The target is a putative pre-16S rRNA nuclease from Paceibacterota bacterium.

Target sequence: MSIILAIDYGLARIGLAISYVGLAEPLKVIKNDLTASKLNIGDQALEEIKNIIEKEKVEKIVLGISEQEMAKKTLEFSEHLKSLFSLDVILVDEALSSYEVEQRLKELPKKNRRQAIDHYAAAIILENYLDLC

Starting minibinder sequence: MSFEDFKRMSRAEQLRVIKDRLRGIGVSEAEIRLYERALRHYPSSYRLYRAGERARRNYLRYLRERRRRQ

Predicted complex (target, then binder):
Amino acid sequence: MSIILAIDYGLARIGLAISYVGLAEPLKVIKNDLTASKLNIGDQALEEIKNIIEKEKVEKIVLGISEQEMAKKTLEFSEHLKSLFSLDVILVDEALSSYEVEQRLKELPKKNRRQAIDHYAAAIILENYLDLC
Amino acid sequence: MSFEDFKRMSRAEQLRVIKDRLRGIGVSEAEIRLYERALRHYPSSYRLYRAGERARRNYLRYLRERRRRQ
Repeated sequence: MSIILAIDYGLARIGLAISYVGLAEPLKVIKNDLTASKLNIGDQALEEIKNIIEKEKVEKIVLGISEQEMAKKTLEFSEHLKSLFSLDVILVDEALSSYEVEQRLKELPKKNRRQAIDHYAAAIILENYLDLC
Repeated sequence: MSFEDFKRMSRAEQLRVIKDRLRGIGVSEAEIRLYERALRHYPSSYRLYRAGERARRNYLRYLRERRRRQ
């Protein structure tokens, strides 16, 4: 089975989810420090993504995209990923998952609700893609 | 099994049913642990039901692809 990494791309944080066996699971949230970056992705955030792709032998990337100003930045990030890793990057519309992310948060312990939710959003993005396959 | 029957089960029974069906088509215990780890994050019975059916369908496809190459 293909190993798929899902990315919920943001300027402050990036949420990651992964599929090993055709089921989505949240992986982690990473900080996107743009202080010295010219590519809308911090050097450390990109390095963390590279390490995951190499360690887990990721074969495909699923990337969430919105329709607003972030869409342009997300498309640029998509082209950068394709260039760096020679992987397919599939874009998935995030607007359809927002309500479900909030419902999933209500099922978590309140302690966990104050943590970043971006990896759960990435997991929903990935599950929506997998359901279409 | 219908979703209505599945929905009436406890979450533990739902996970057990999915795992047993995967065992029944030859999924190893090591792989079963990977499926279960992912399935524990599914937020609703409907999502879990669909994920279980997709997992079984995909594994059967994988087995057919392996046999065709042999």

Nothing here is measured experimentally; all structures and effects on binding are model predictions.

The first mutant, N58->D in binder helix 4, is predicted to bind better than the starting design. N58 only grazes target M1, and the aspartate has no lasting partner, so the contacts do not explain the gain. This mutant becomes the reference, the design on which mutations are made and judged until another outperforms it.

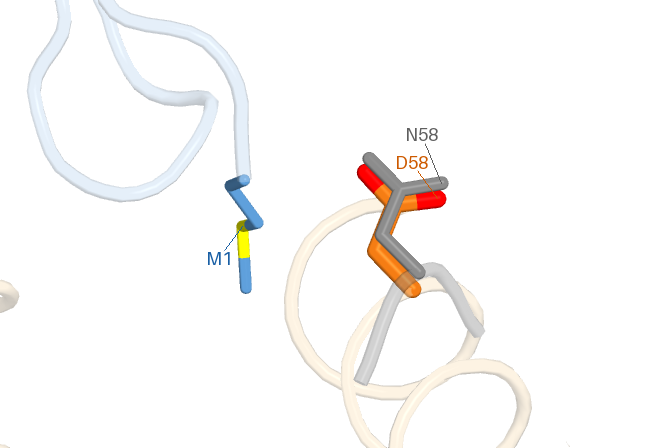
N58->D near target M1, with the old side chain in gray, the new one in orange and target residues in blue. Each close-up shows one of several predicted models, with close polar atoms joined by dashes; the text goes by what most predictions agree on, which may be fewer bonds.

R47->E in helix 4 leaves computed binding about the same and is not kept. The arginine forms a salt bridge with target E100 and a hydrogen bond with N128. The glutamate pairs with target R104 instead, while binder A55 gains contact with target L23. Having both charges nearby probably lets this patch accept the reversal.

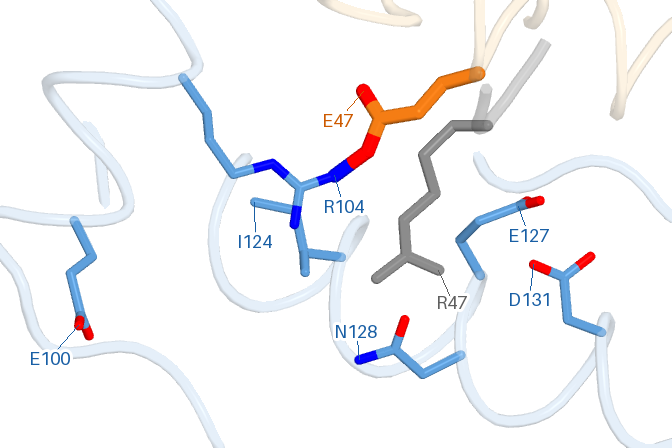
R47->E among target E100, R104, E127 and N128.

H41->R in helix 3 is strongly disfavored by the calculation. Both side chains rest against target P26, and binder A38 even gains contact with target E25, so the contacts offer no clear cause.

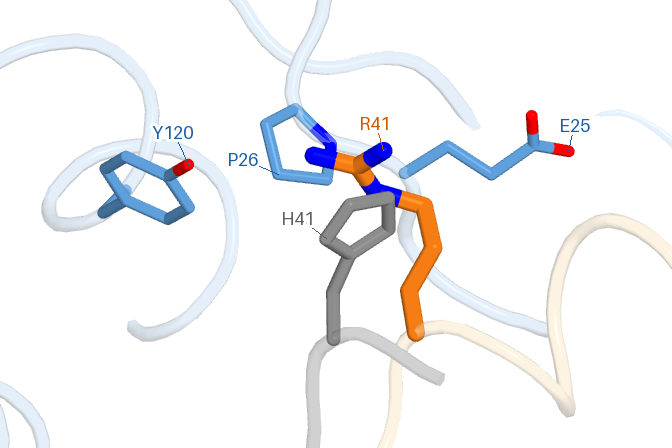
H41->R beside target E25, P26 and Y120.

Computed binding goes down with A38->I, also in helix 3. The isoleucine keeps the alanine's contact with target L23 and reaches E25, but binder R37 loses its salt bridge to E25, and binder H41 leaves target P26. The added bulk seems to displace its neighbors.

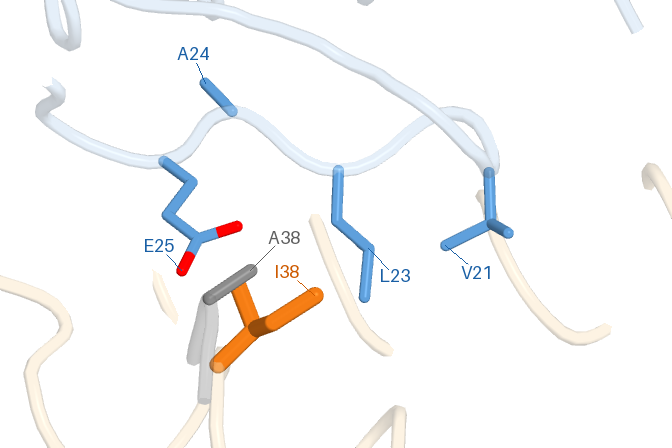
A38->I facing target V21, L23, A24 and E25.

The helix 4 mutant R54->V underperforms badly in silico. R54 hydrogen-bonds to the backbone of target G22, forms salt bridges with E127 and D131, and lies against L130. Valine lacks the reach and charge for this network, which may be why the model can no longer place the binder reliably.

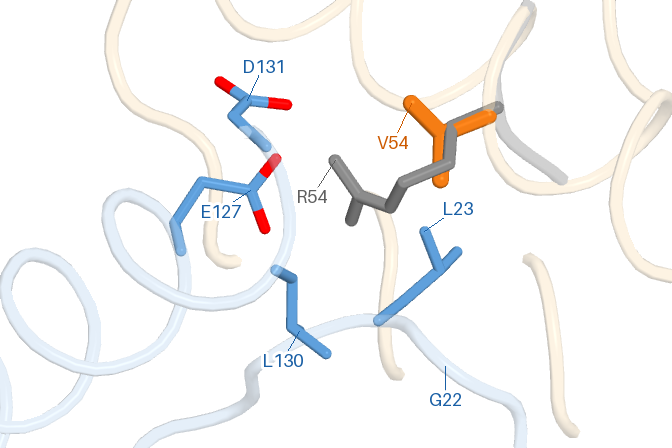
R54->V laid onto the reference pose, with target G22, E127, L130 and D131.

The double mutant Y35->F and Y42->N is predicted to bind much worse. In the reference, binder Y35 in helix 3 covers target V21 and L23. Binder Y42, in the following loop, hydrogen-bonds to the backbone of target A24 and to E127, against which it also rests. The mutant's placement is uncertain, and the two effects cannot be separated.

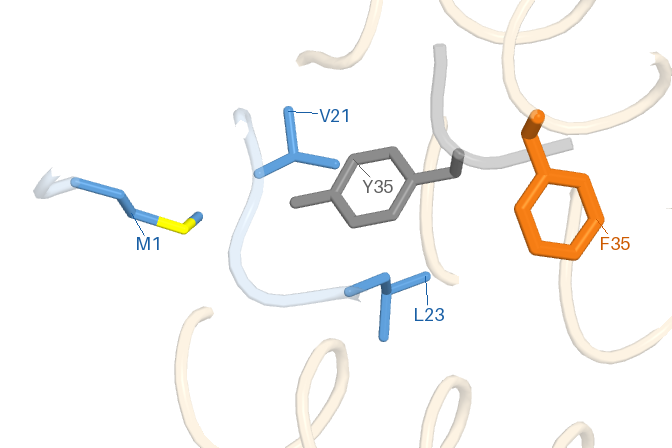
Y35->F superimposed on the reference pose, near target M1, V21 and L23.

With Y42->S alone, computed binding drops sharply. No dependable arrangement of the complex emerges. Serine retains a hydroxyl but is probably too short to reach target A24 and E127, and it has no ring to bury. Losing Y42 could therefore also account for the preceding result.

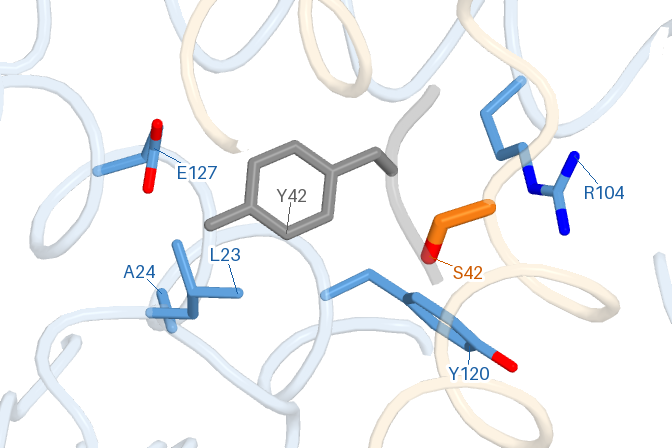
Y42->S laid onto the reference pose, with target L23, A24, Y120 and E127.

The calculation heavily disfavors D20->S combined with H41->R. Binder position 20, in helix 2, has no persistent target contact in either form. R41 stays against target P26 and adds a hydrogen bond to Y120, yet the outcome resembles that of H41->R alone. An extra hydrogen bond does not guarantee a better prediction.

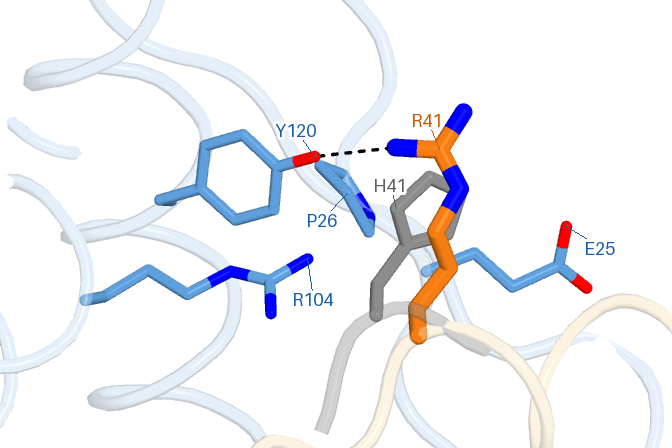
H41->R in the double mutant, with target E25, P26, R104 and Y120.

A38->P together with R54->H greatly underperforms the reference in silico. The model finds no convincing position for the binder. Proline may distort helix 3 where A38 meets target L23, and histidine is unlikely to span the target partners of R54, although neither effect is isolated here.

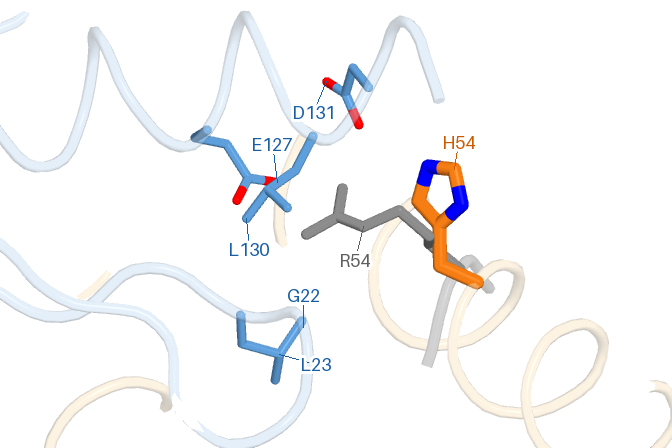
R54->H overlaid on the reference pose, beside target G22, E127, L130 and D131.

Computed binding is essentially unchanged by the loop mutation P43->A, so the reference stands. The proline touches target R104 and I124, whereas the alanine touches E107. Binder Y42 and R54 lose their polar links to target E127, while binder R47 gains a salt bridge to it but approaches the like-charged R104. Binder H41 also picks up target E25. These gains and losses apparently cancel.

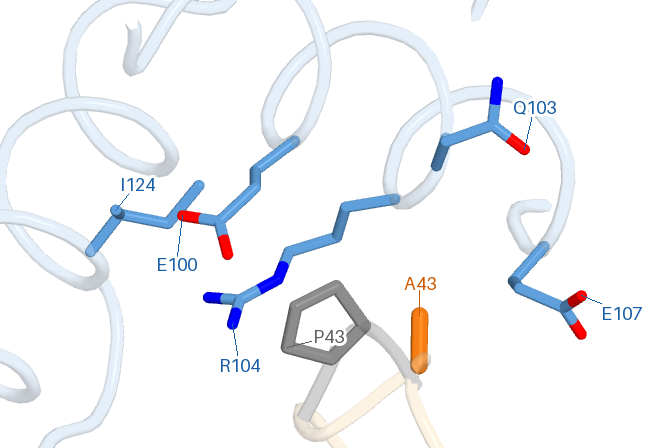
P43->A near target R104, E107 and I124.

A55->D in helix 4 is predicted to bind far worse. A55 sits just within reach of target L23, and the mutant has no well-defined binding mode. A plausible cause is the cost of stripping water from a carboxylate beside a hydrophobic side chain.

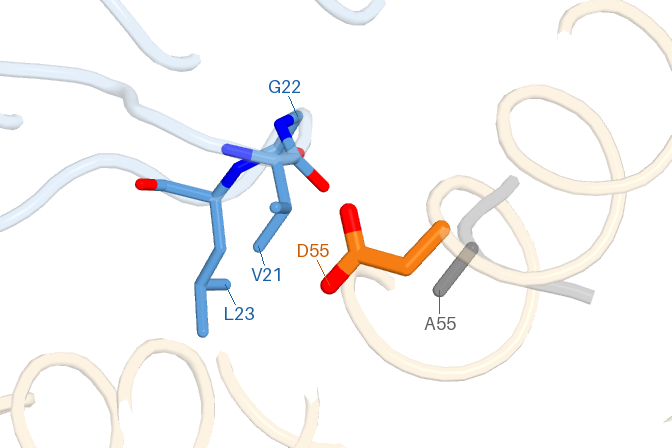
A55->D next to target V21, G22 and L23.

R50->V, in the same helix, is disfavored by the calculation. A salt bridge with target D131 gives way to a marginal contact, suggesting that this charge pair contributes to predicted binding.

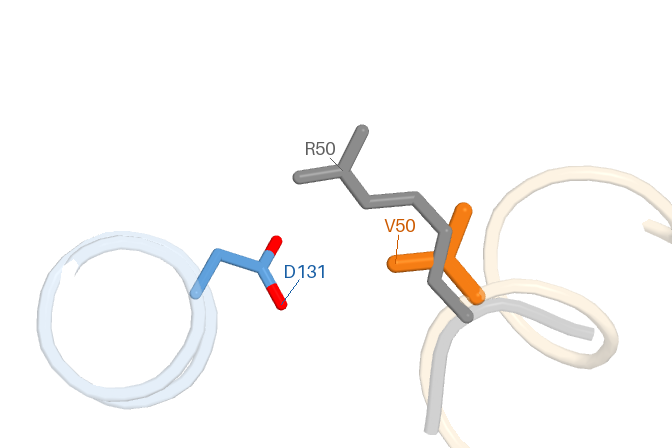
R50->V opposite target D131.

For R37->Y in helix 3, computed binding falls steeply. Tyrosine cannot replace the arginine's salt bridge with target E25, and the binder's position becomes uncertain. The same bridge disappears with A38->I, which supports a role for it.

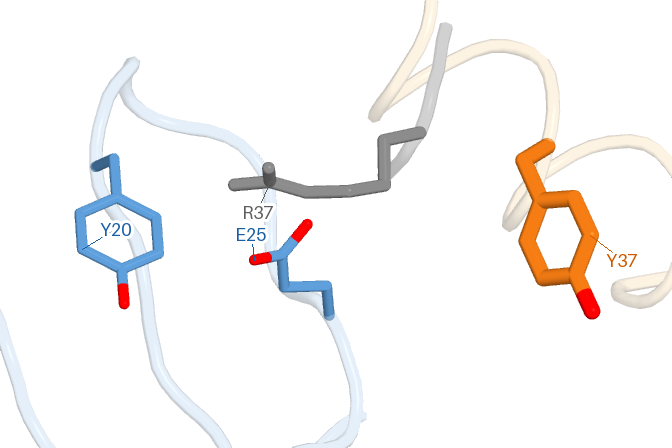
R37->Y laid onto the reference pose, with target Y20 and E25.

R47->F underperforms by a wide margin in silico. Phenylalanine cannot reproduce the polar links to target E100 and N128, and the modelled complex is unreliable. Since glutamate is tolerated here, the site appears to need a polar or charged side chain rather than a positive one specifically.

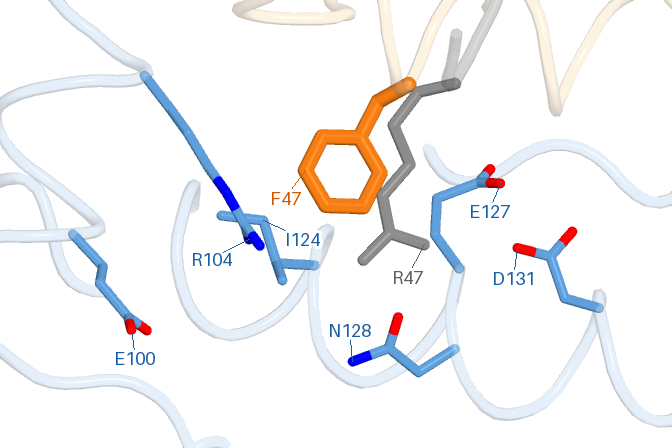
R47->F among target E100, R104, E127 and N128.

A30->E and H41->V, both in helix 3, are together favored by the calculation and enter the reference. Position 30 has no stable target contact before or after. V41 keeps the histidine's contact with target P26, adds E25, and hydrogen-bonds through its backbone to target Y120. The binder also shifts: its V27 and E31 meet target V21, and its L34 moves from target V21 to Y20. Binder L39 leaves target L23, and binder Y42 loses its hydrogen bond to target A24. A compact nonpolar residue may suit P26 better than histidine or arginine does, but neither mutation can be credited alone.

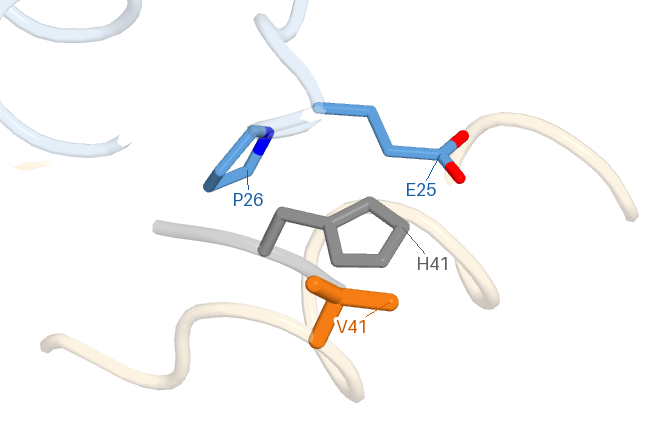
H41->V with target E25 and P26, the old binder laid onto the new pose.

Y35->F, now on its own, outperforms this reference in silico and is carried forward. Phenylalanine touches target V21, G22 and L23 just as tyrosine does, and binder L39 and A51 gain contact with L23. Binder V41 loses its hydrogen bond to target Y120, and binder R54 its contact with target E127. Removing the hydroxyl may let the nonpolar surfaces close more snugly.

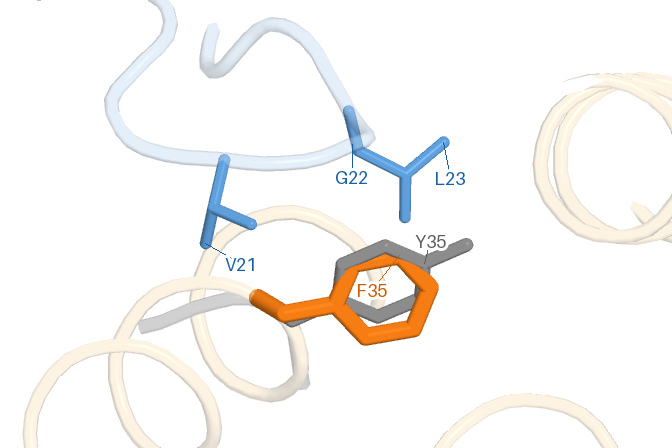
Y35->F against target V21, G22 and L23.

E31->S combined with Y42->M is predicted to bind much worse. In the reference, binder E31 touches target V21, and binder Y42 nestles among target P26, L108, Y120 and A123. The mutant cannot be placed with confidence. Flexible methionine may fill that site less well than a ring, in line with the other Y42 replacements, though E31->S may contribute.

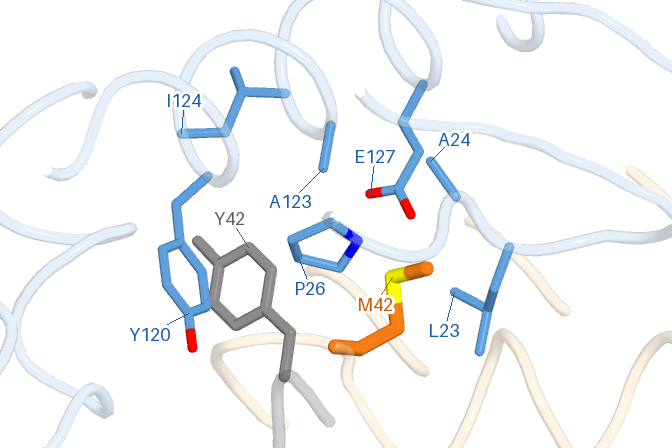
Y42->M overlaid on the reference pose, with target P26, Y120, A123 and E127.

The best design carries A30->E, Y35->F, H41->V and N58->D. It is predicted to bind far better than the start, and its interface is modelled with confidence.

Final sequence: MSFEDFKRMSRAEQLRVIKDRLRGIGVSEEEIRLFERALRVYPSSYRLYRAGERARRDYLRYLRERRRRQ

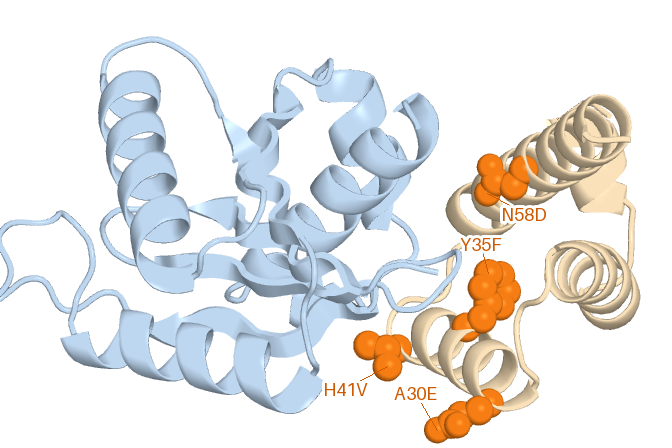
The final complex, with the target in pale blue, the binder in pale orange and side chains that differ from the start as orange spheres.

The predictions favor a binder that surrounds the target's Y20–L23 loop with mostly nonpolar side chains, here V27, L34, F35, A38, L39 and A51. Phenylalanine is preferred to tyrosine at binder position 35, and alanine to isoleucine at 38. Near target P26, the favored design has a compact valine at 41 and retains tyrosine at 42, whose ring also reaches target L108, Y120 and A123.

Around this core, the predictions favor arginines facing the target's acidic residues: binder R37 at target E25, and binder R50 and R54 at target D131, with R54 also bonding to the G22 backbone. Binder position 47 accepts either charge, at least in the earlier pose. The changes to avoid are replacing R37, R50 or R54 with uncharged residues, removing the Y42 ring, and introducing arginine at 41, phenylalanine at 47, or aspartate at 55 beside target L23.